# Substitutions in a nanobody against a DUF559 protein

The target is a DUF559 domain-containing protein from a Candidatus Bathyarchaeota archaeon.

Target sequence: MDSTYDDMTNSERKVASYLDELSLRYVFQAPIFLLDLVDRPRIWTPDFYIPRLGVYIEVCGSEDFGERGYKFRDKVYRKNEIPIVFVHTYKDSKDWKSWLRNRIIGIHHKRESDLRKLFKVDQEHHRYADSNDDF

Starting nanobody sequence: QVQLVESGGGLVQAGGSLRLSCAASRSVFILDIMGWYRQAPGKQRELVADIDIDGDTDYADSVKGRFTIARDNAKNTAYLQMNSLKPEDTAVYYCNAFKFDPKGYELWGQGTQVTVSS

Structure prediction before any mutation:
């Protein structure tokens, strides 16, 4: 689903412009199916999804119920194992891009670690199966 | 449209108790966080207590041990039990609620006066 700048806040536009600079395609207000804290099905719309990186972005504004709201949403995303980054473009005006990059890298480091544990593969000796040789 | 219907305020002697209630006007509407803020004359509005749909609570330090927040998810209703009331608890108490799907939004009640006489 394509996005438009007309539907974005100032902070969302800053993030969208940065993704454009990186030549990363994104979906604005991407719907995601999840279970809430009491296991009821819900559909939420994080601000951005980046298909190439497999991560979501929530752009945090001052009016989004402050820290309490982010704390609650973070609990739901964690319960559903949704890879998401919360970005504060005006609090970290100089470094929010570095924050976003570092968080995305961290998500992918954790994904790799989790996969190695799931498939019982040591980090130094791992091998990804793409055929039935040696497995 | 969803409205928050508040009840339970009034005048009470110091050391007394009151129970505030806050109900959403439509019971099928999901409220992820419900709670109360209060505002005394000349002061900023402050959080008193809130509770999320999972039962996780947050309290202002000034009310811990005296106030208890609870919710009935089936009725979309929150309750604030206020015990050992003090004159400094005198304020207008505003019910507040959040819903986070598909986008978050916030609801406020009209407020109810709580007056604690010495």
């Amino acid at each position: 689903m394509d996005s438009t700048y007309d539907d974005m806040t100032n902070s969302e536009r800053k993030v969208a412009s940065y993704l454009d600079e990186l030549s990363l395609r994104y979906v604005f207000q991407a719907p995601i199916f999840l279970l809430d804290l009491v296991d009821r099905p819900r559909i939420w719309t994080p601000d951005f999804y980046i298909p190439r990186l497999g991560v979501y972005i929530e752009v945090c504004g001052s009016e989004d119920f402050g820290e309490r709201g982010y704390k609650f949403r973070d609990k739901v995303y964690r319960k559903n194992e949704i890879p998401i980054v919360f970005v504060h473009t005006y609090k970290d005006s100089k470094d929010w891009k570095s924050w976003l990059r570092n968080r995305i890298i961290g998500i992918h480091h954790k994904r790799e670690s989790d996969l190695r544990k799931l498939f019982k593969v040591d980090q130094e000796h791992h091998r990804y199966a793409d055929s039935n040789d040696d497995f | 449209q969803v409205q928050l219907v508040e009840s339970g305020g009034g005048l009470v002697q110091a050391g007394g108790s009151l129970r505030l209630s806050c109900a959403a006007s439509r019971s099928v509407f999901i409220l992820d966080i419900m709670g109360w803020y209060r505002q005394a004359p000349g002061k900023q509005r402050e959080l008193v207590a809130d509770i999320d749909i999972d039962g996780d609570t947050d309290y202002a330090d000034s009310v811990k041990g005296r106030f208890t927040i609870a919710r009935d998810n089936a009725k979309n209703t929150a309750y604030l039990q206020m015990n050992s009331l003090k004159p400094e608890d005198t304020a207008v108490y505003y019910c507040n609620a959040f819903k986070f799907d598909p986008k978050g939004y916030e609801l406020w009640g009209q407020g109810t006066q709580v007056t604690v006489s010495s």

The target's site spans helical residues (including R68, F72, R73 and K75), strands (R40, R42, W44) and loops (L37, T45, P46, F65). Numbering runs sequentially along each chain, not by an antibody scheme.

Each mutant carries substitutions in the binding loops (CDRs) of the template, the best binder so far. All structures and binding effects are computed estimates that still need testing at the bench.

Mutant 1. With D56W, F100Y, D101I and P102V, predicted binding is far weaker than in the template. Binder D56 and D101 originally form salt bridges with target K75 and R42, which neutral replacements cannot keep. The mutant has no reliable modelled position, so its contacts are unknown.

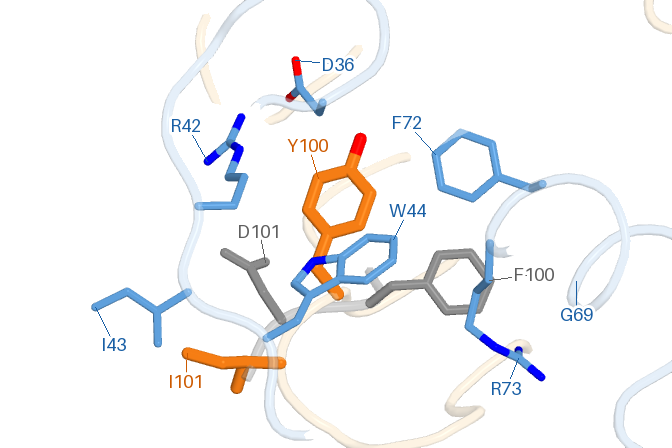
F100Y and D101I near target R42, W44 and F72, with old side chains gray, new ones orange and target residues blue. These views use one predicted model apiece and draw its polar contacts as dashes; only those that persist from model to model count as bonds in the text.

Mutant 2. If F100W and D101E are made, the binder is expected to bind worse. Glutamate keeps the salt bridge to target R42. Tryptophan makes backbone hydrogen bonds with target R42 and W44 but loses phenylalanine's packing against F65, G69 and F72, suggesting that the larger ring fits less well.

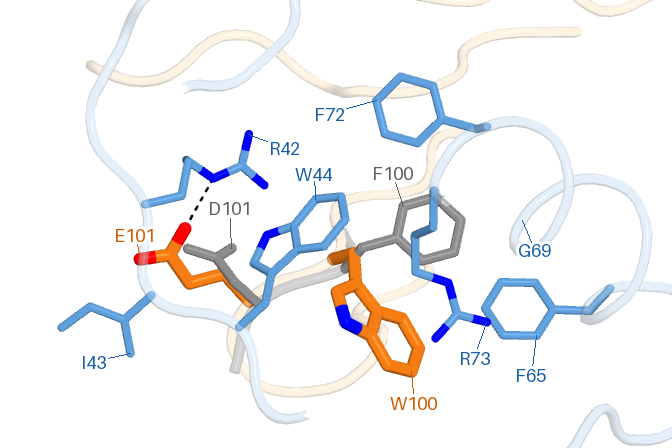
F100W and D101E beside target R42, W44 and F72.

Mutant 3. Compared with the template, the binder carrying I51E, D54E, D56N and Y105W shows a large predicted loss of affinity. No dependable complex emerges. In CDR2, asparagine lacks the charge that pairs binder D56 with target K75, one possible cause among several.

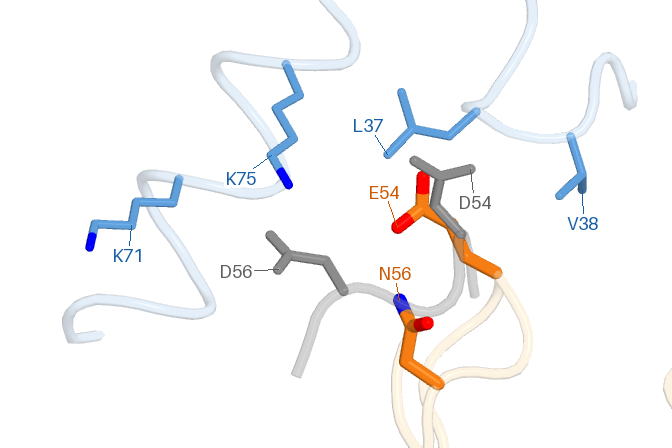
D54E and D56N near target L37, K71 and K75.

Mutant 4. With F100I and P102N, modelled binding is about as strong as in the template, which is retained. Isoleucine still lies against target W44, F72 and R73, so an aromatic ring seems dispensable here. Asparagine hydrogen-bonds to target T45, as proline's backbone does in the template.

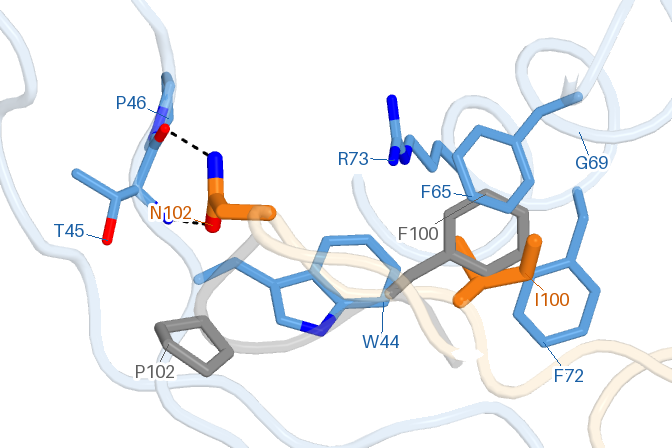
F100I and P102N beside target W44, T45 and F72.

Mutant 5. If D101I and E106F are made, the binder is predicted to bind far worse. In CDR3, they remove a salt bridge to target R42 and replace a glutamate that only grazes target F65. Without a trustworthy structure, neither substitution can be singled out.

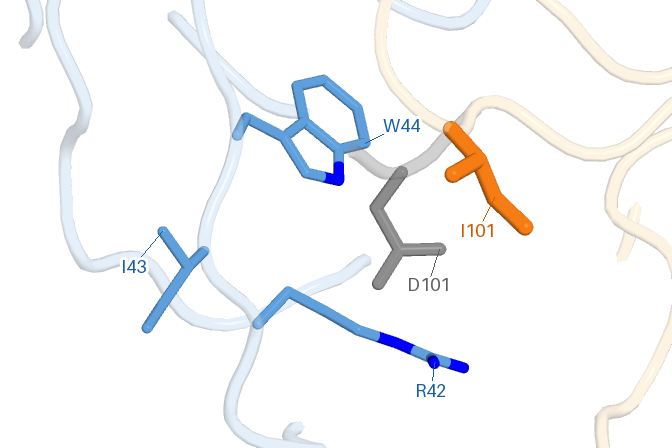
D101I near target R42, I43 and W44.

Mutant 6. Relative to the template, the binder carrying I30L, F98L, F100L and D101G shows essentially unchanged computed affinity and is not kept. It loses packing between position 98 and target F65, and the salt bridge from 101 to target R42. New contacts may compensate: binder F29, L30 and D32 engage target R40, while binder L100 rests against target G69 and F72.

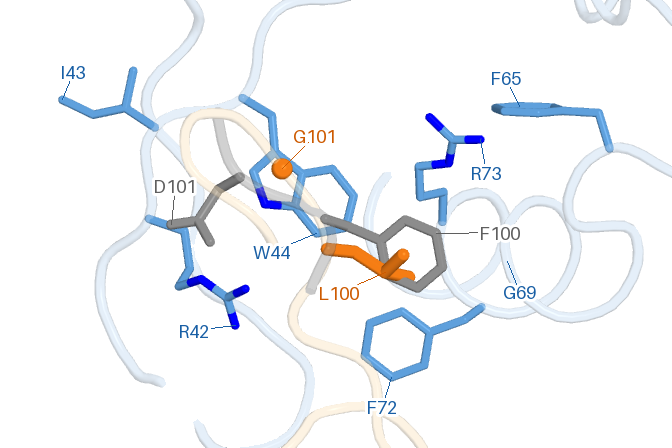
F100L and D101G beside target R42, G69 and F72.

Mutant 7. With I53T and K99Y, predicted binding is stronger, and this mutant becomes the template. Binder K99 has no stable partner, whereas tyrosine lies against target R42 and hydrogen-bonds to it. Exchanging a positive charge for a polar ring plausibly suits that arginine. Threonine loosens position 53's hold on target L37, V38 and F72, so tyrosine is the likelier contributor, although neither is tested alone.

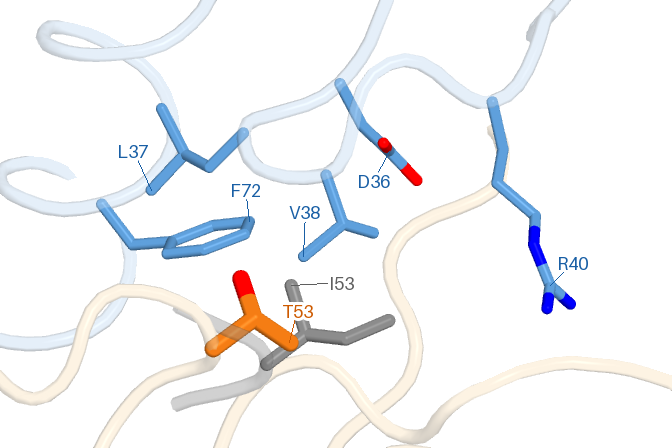
I53T near target L37, V38 and F72.

Mutant 8. If D32P, D54I, P102L and G104D are made, binding is expected to be far worse. The template's D32 and D54 form salt bridges with target R42 and K75. Both charges disappear, and proline may distort CDR1, but the mutant cannot be placed reliably enough to tell.

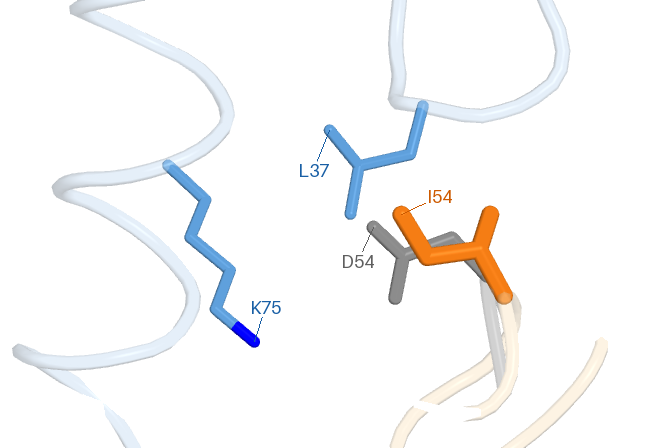
D54I beside target L37 and K75.

Mutant 9. Against the template, the binder carrying I33Q, D52W, F100S and G104I shows a large drop in predicted affinity. Binder I33, D52 and F100 normally meet target F72 from all three CDRs. Small, polar serine is unlikely to replace phenylalanine's broad hydrophobic contact, though the new arrangement is uncertain.

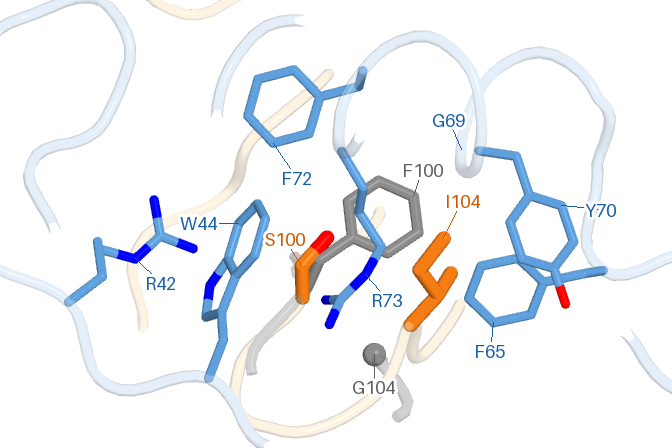
F100S and G104I near target W44, F65 and F72.

Mutant 10. With D32S and T53L, modelled binding is far weaker than in the template, and no convincing complex forms. Serine cannot keep the salt bridge to target R42. Because leucine resembles the isoleucine originally tolerated at 53, losing binder D32 is the more plausible cause.

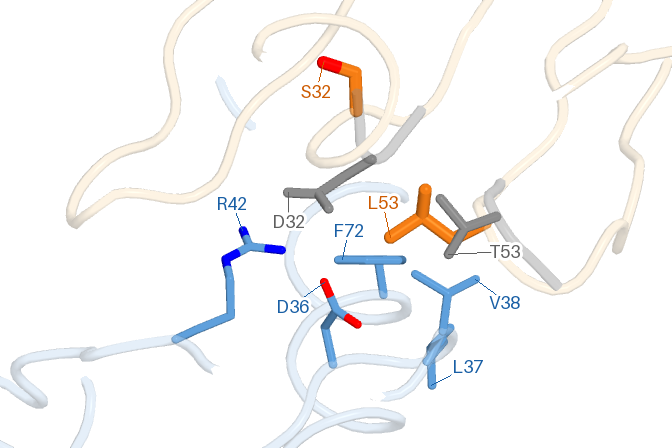
T53L and D32S, overlaid on the template's pose, near target L37, R42 and F72.

Mutant 11. If D32K, I51L, D56S and Y99D are made, the binder is predicted to bind far worse. Its placement is unresolved, but target R42 would face a repelling lysine and lose its tyrosine partner. Serine also gives up binder D56's salt bridges to target K71 and K75.

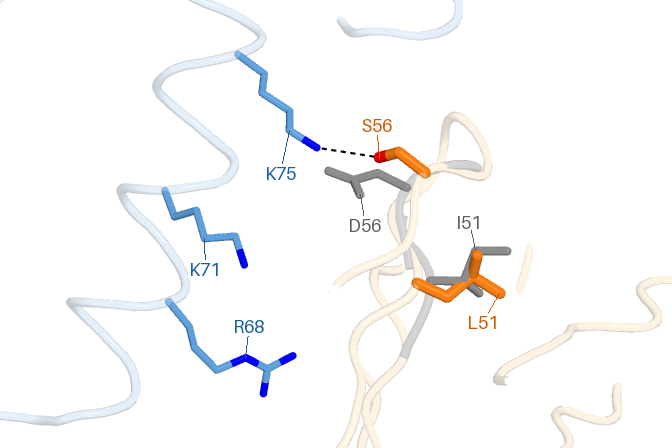
D56S and I51L near target R68, K71 and K75.

Mutant 12. Compared with the template, the binder carrying D54F and F100L shows a large computed loss of affinity. Phenylalanine keeps contact with target L37 but loses the bridge to K75, and binder D56 releases target K71. Leucine holds target W44, F72 and R73 but not F65 or G69. Since mutant 6 tolerates F100L, bulk at 54 may be responsible, though the backgrounds differ.

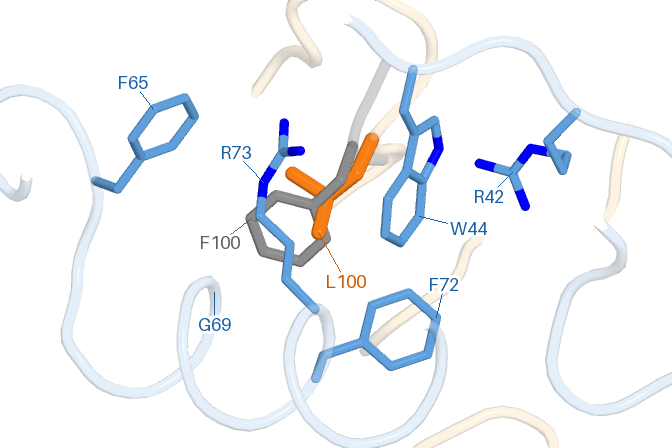
F100L among target W44, F65, F72 and R73.

Mutant 13. With D54Y, D58A, Y99F and G104R, predicted binding is far weaker than in the template. Phenylalanine lacks the hydroxyl that binder Y99 can offer target R42, and removing two acids while adding arginine probably suits this basic site poorly. No reliable structure is available to check either idea.

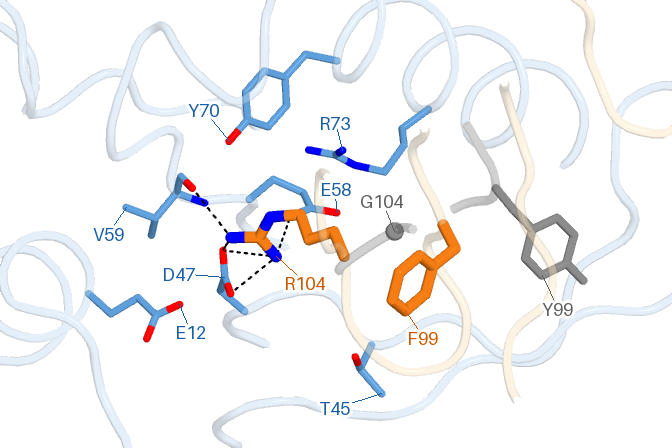
G104R and Y99F with target T45, D47, E58 and R73.

Mutant 14. If D56N and D58Y are made, binding is expected to be far worse, with no settled binding position. Binder D58 only brushes target R68, whereas D56 pairs with target K71 and K75. Asparagine has a similar shape, which points to the lost charge, although the added tyrosine could also interfere.

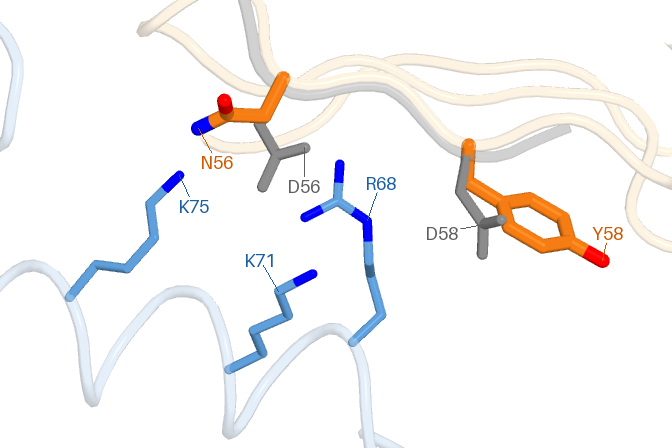
D56N and D58Y, overlaid on the template's pose, near target R68, K71 and K75.

Mutant 15. Relative to the template, the binder carrying I30L, D54G, F98L and D101I shows a predicted gain in affinity and replaces it. Binder D101 makes only glancing contacts by this stage, while I101 forms a backbone-to-backbone hydrogen bond with target T45. Neighbouring binder P102 settles against target W44, T45 and P46, suggesting a better-seated CDR3. The leucines preserve contact with target R40 and F65, and glycine gives up position 54's bridge to target K75. D101I also appears in mutants 1 and 5, so any benefit seems to depend on its companions.

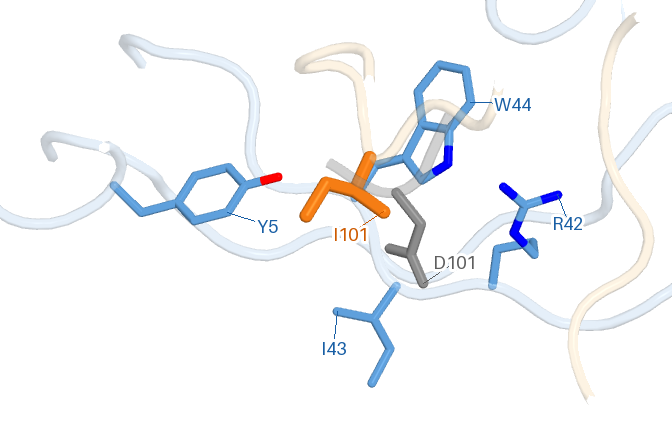
D101I beside target R42, I43 and W44.

Mutant 16. With I33G and D52E, modelled binding is far weaker than in the template. Glutamate keeps the bridge to target K75 and adds packing, but glycine loses isoleucine's contact surface against target R68 and F72. Hydrogen bonds from binder D56 to target R68 and from binder I101 to target T45 also vanish, suggesting a wider shift.

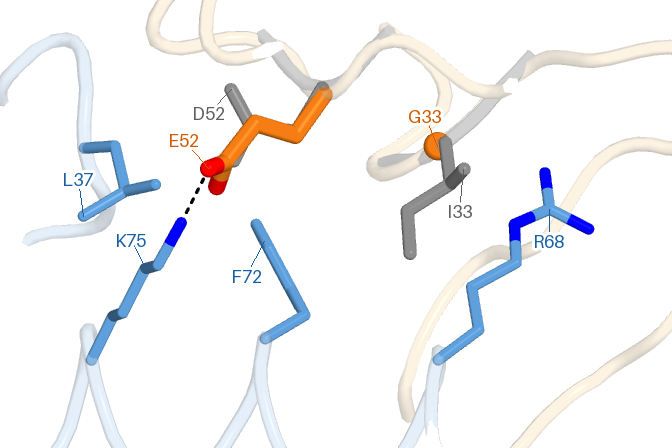
D52E and I33G near target R68, F72 and K75.

The best design is mutant 15, which carries I30L, I53T, D54G, F98L, K99Y and D101I. It is predicted to bind far better than the starting nanobody, with a confidently modelled interface.

Final sequence: QVQLVESGGGLVQAGGSLRLSCAASRSVFLLDIMGWYRQAPGKQRELVADIDTGGDTDYADSVKGRFTIARDNAKNTAYLQMNSLKPEDTAVYYCNALYFIPKGYELWGQGTQVTVSS

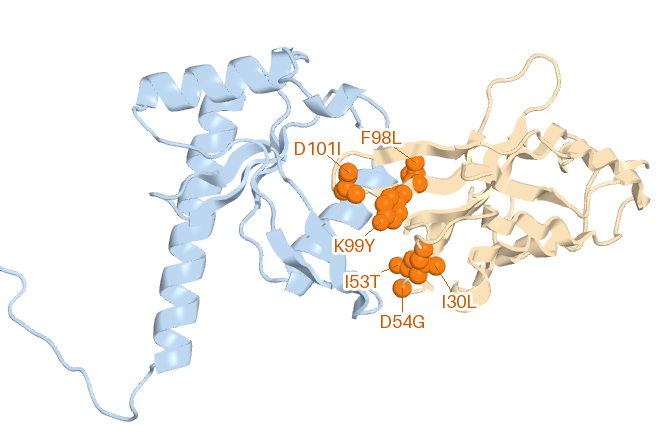
The final complex, with the target pale blue, the binder pale orange and substituted side chains as orange spheres.

The predictions favor a hydrophobic centre flanked by acids. Binder I33 and F100 cover target F72, with F100 also reaching target W44 and R73. Aspartates at binder 32, 50, 52 and 56 pair with target R42, R68 and K75. In CDR3, the favored combination has tyrosine at 99 against target R42, and I101 and P102 along target W44 to P46. Leucines at binder 30 and 98 suffice against target R40 and F65, and the acids at 54 and 101 are dispensable in this setting.

The predictions argue against removing the charge at binder 32 or 56, replacing I33 with a tiny or polar residue, enlarging F100, or putting bulky side chains at 54. Each warning is an inference from substitutions made in groups.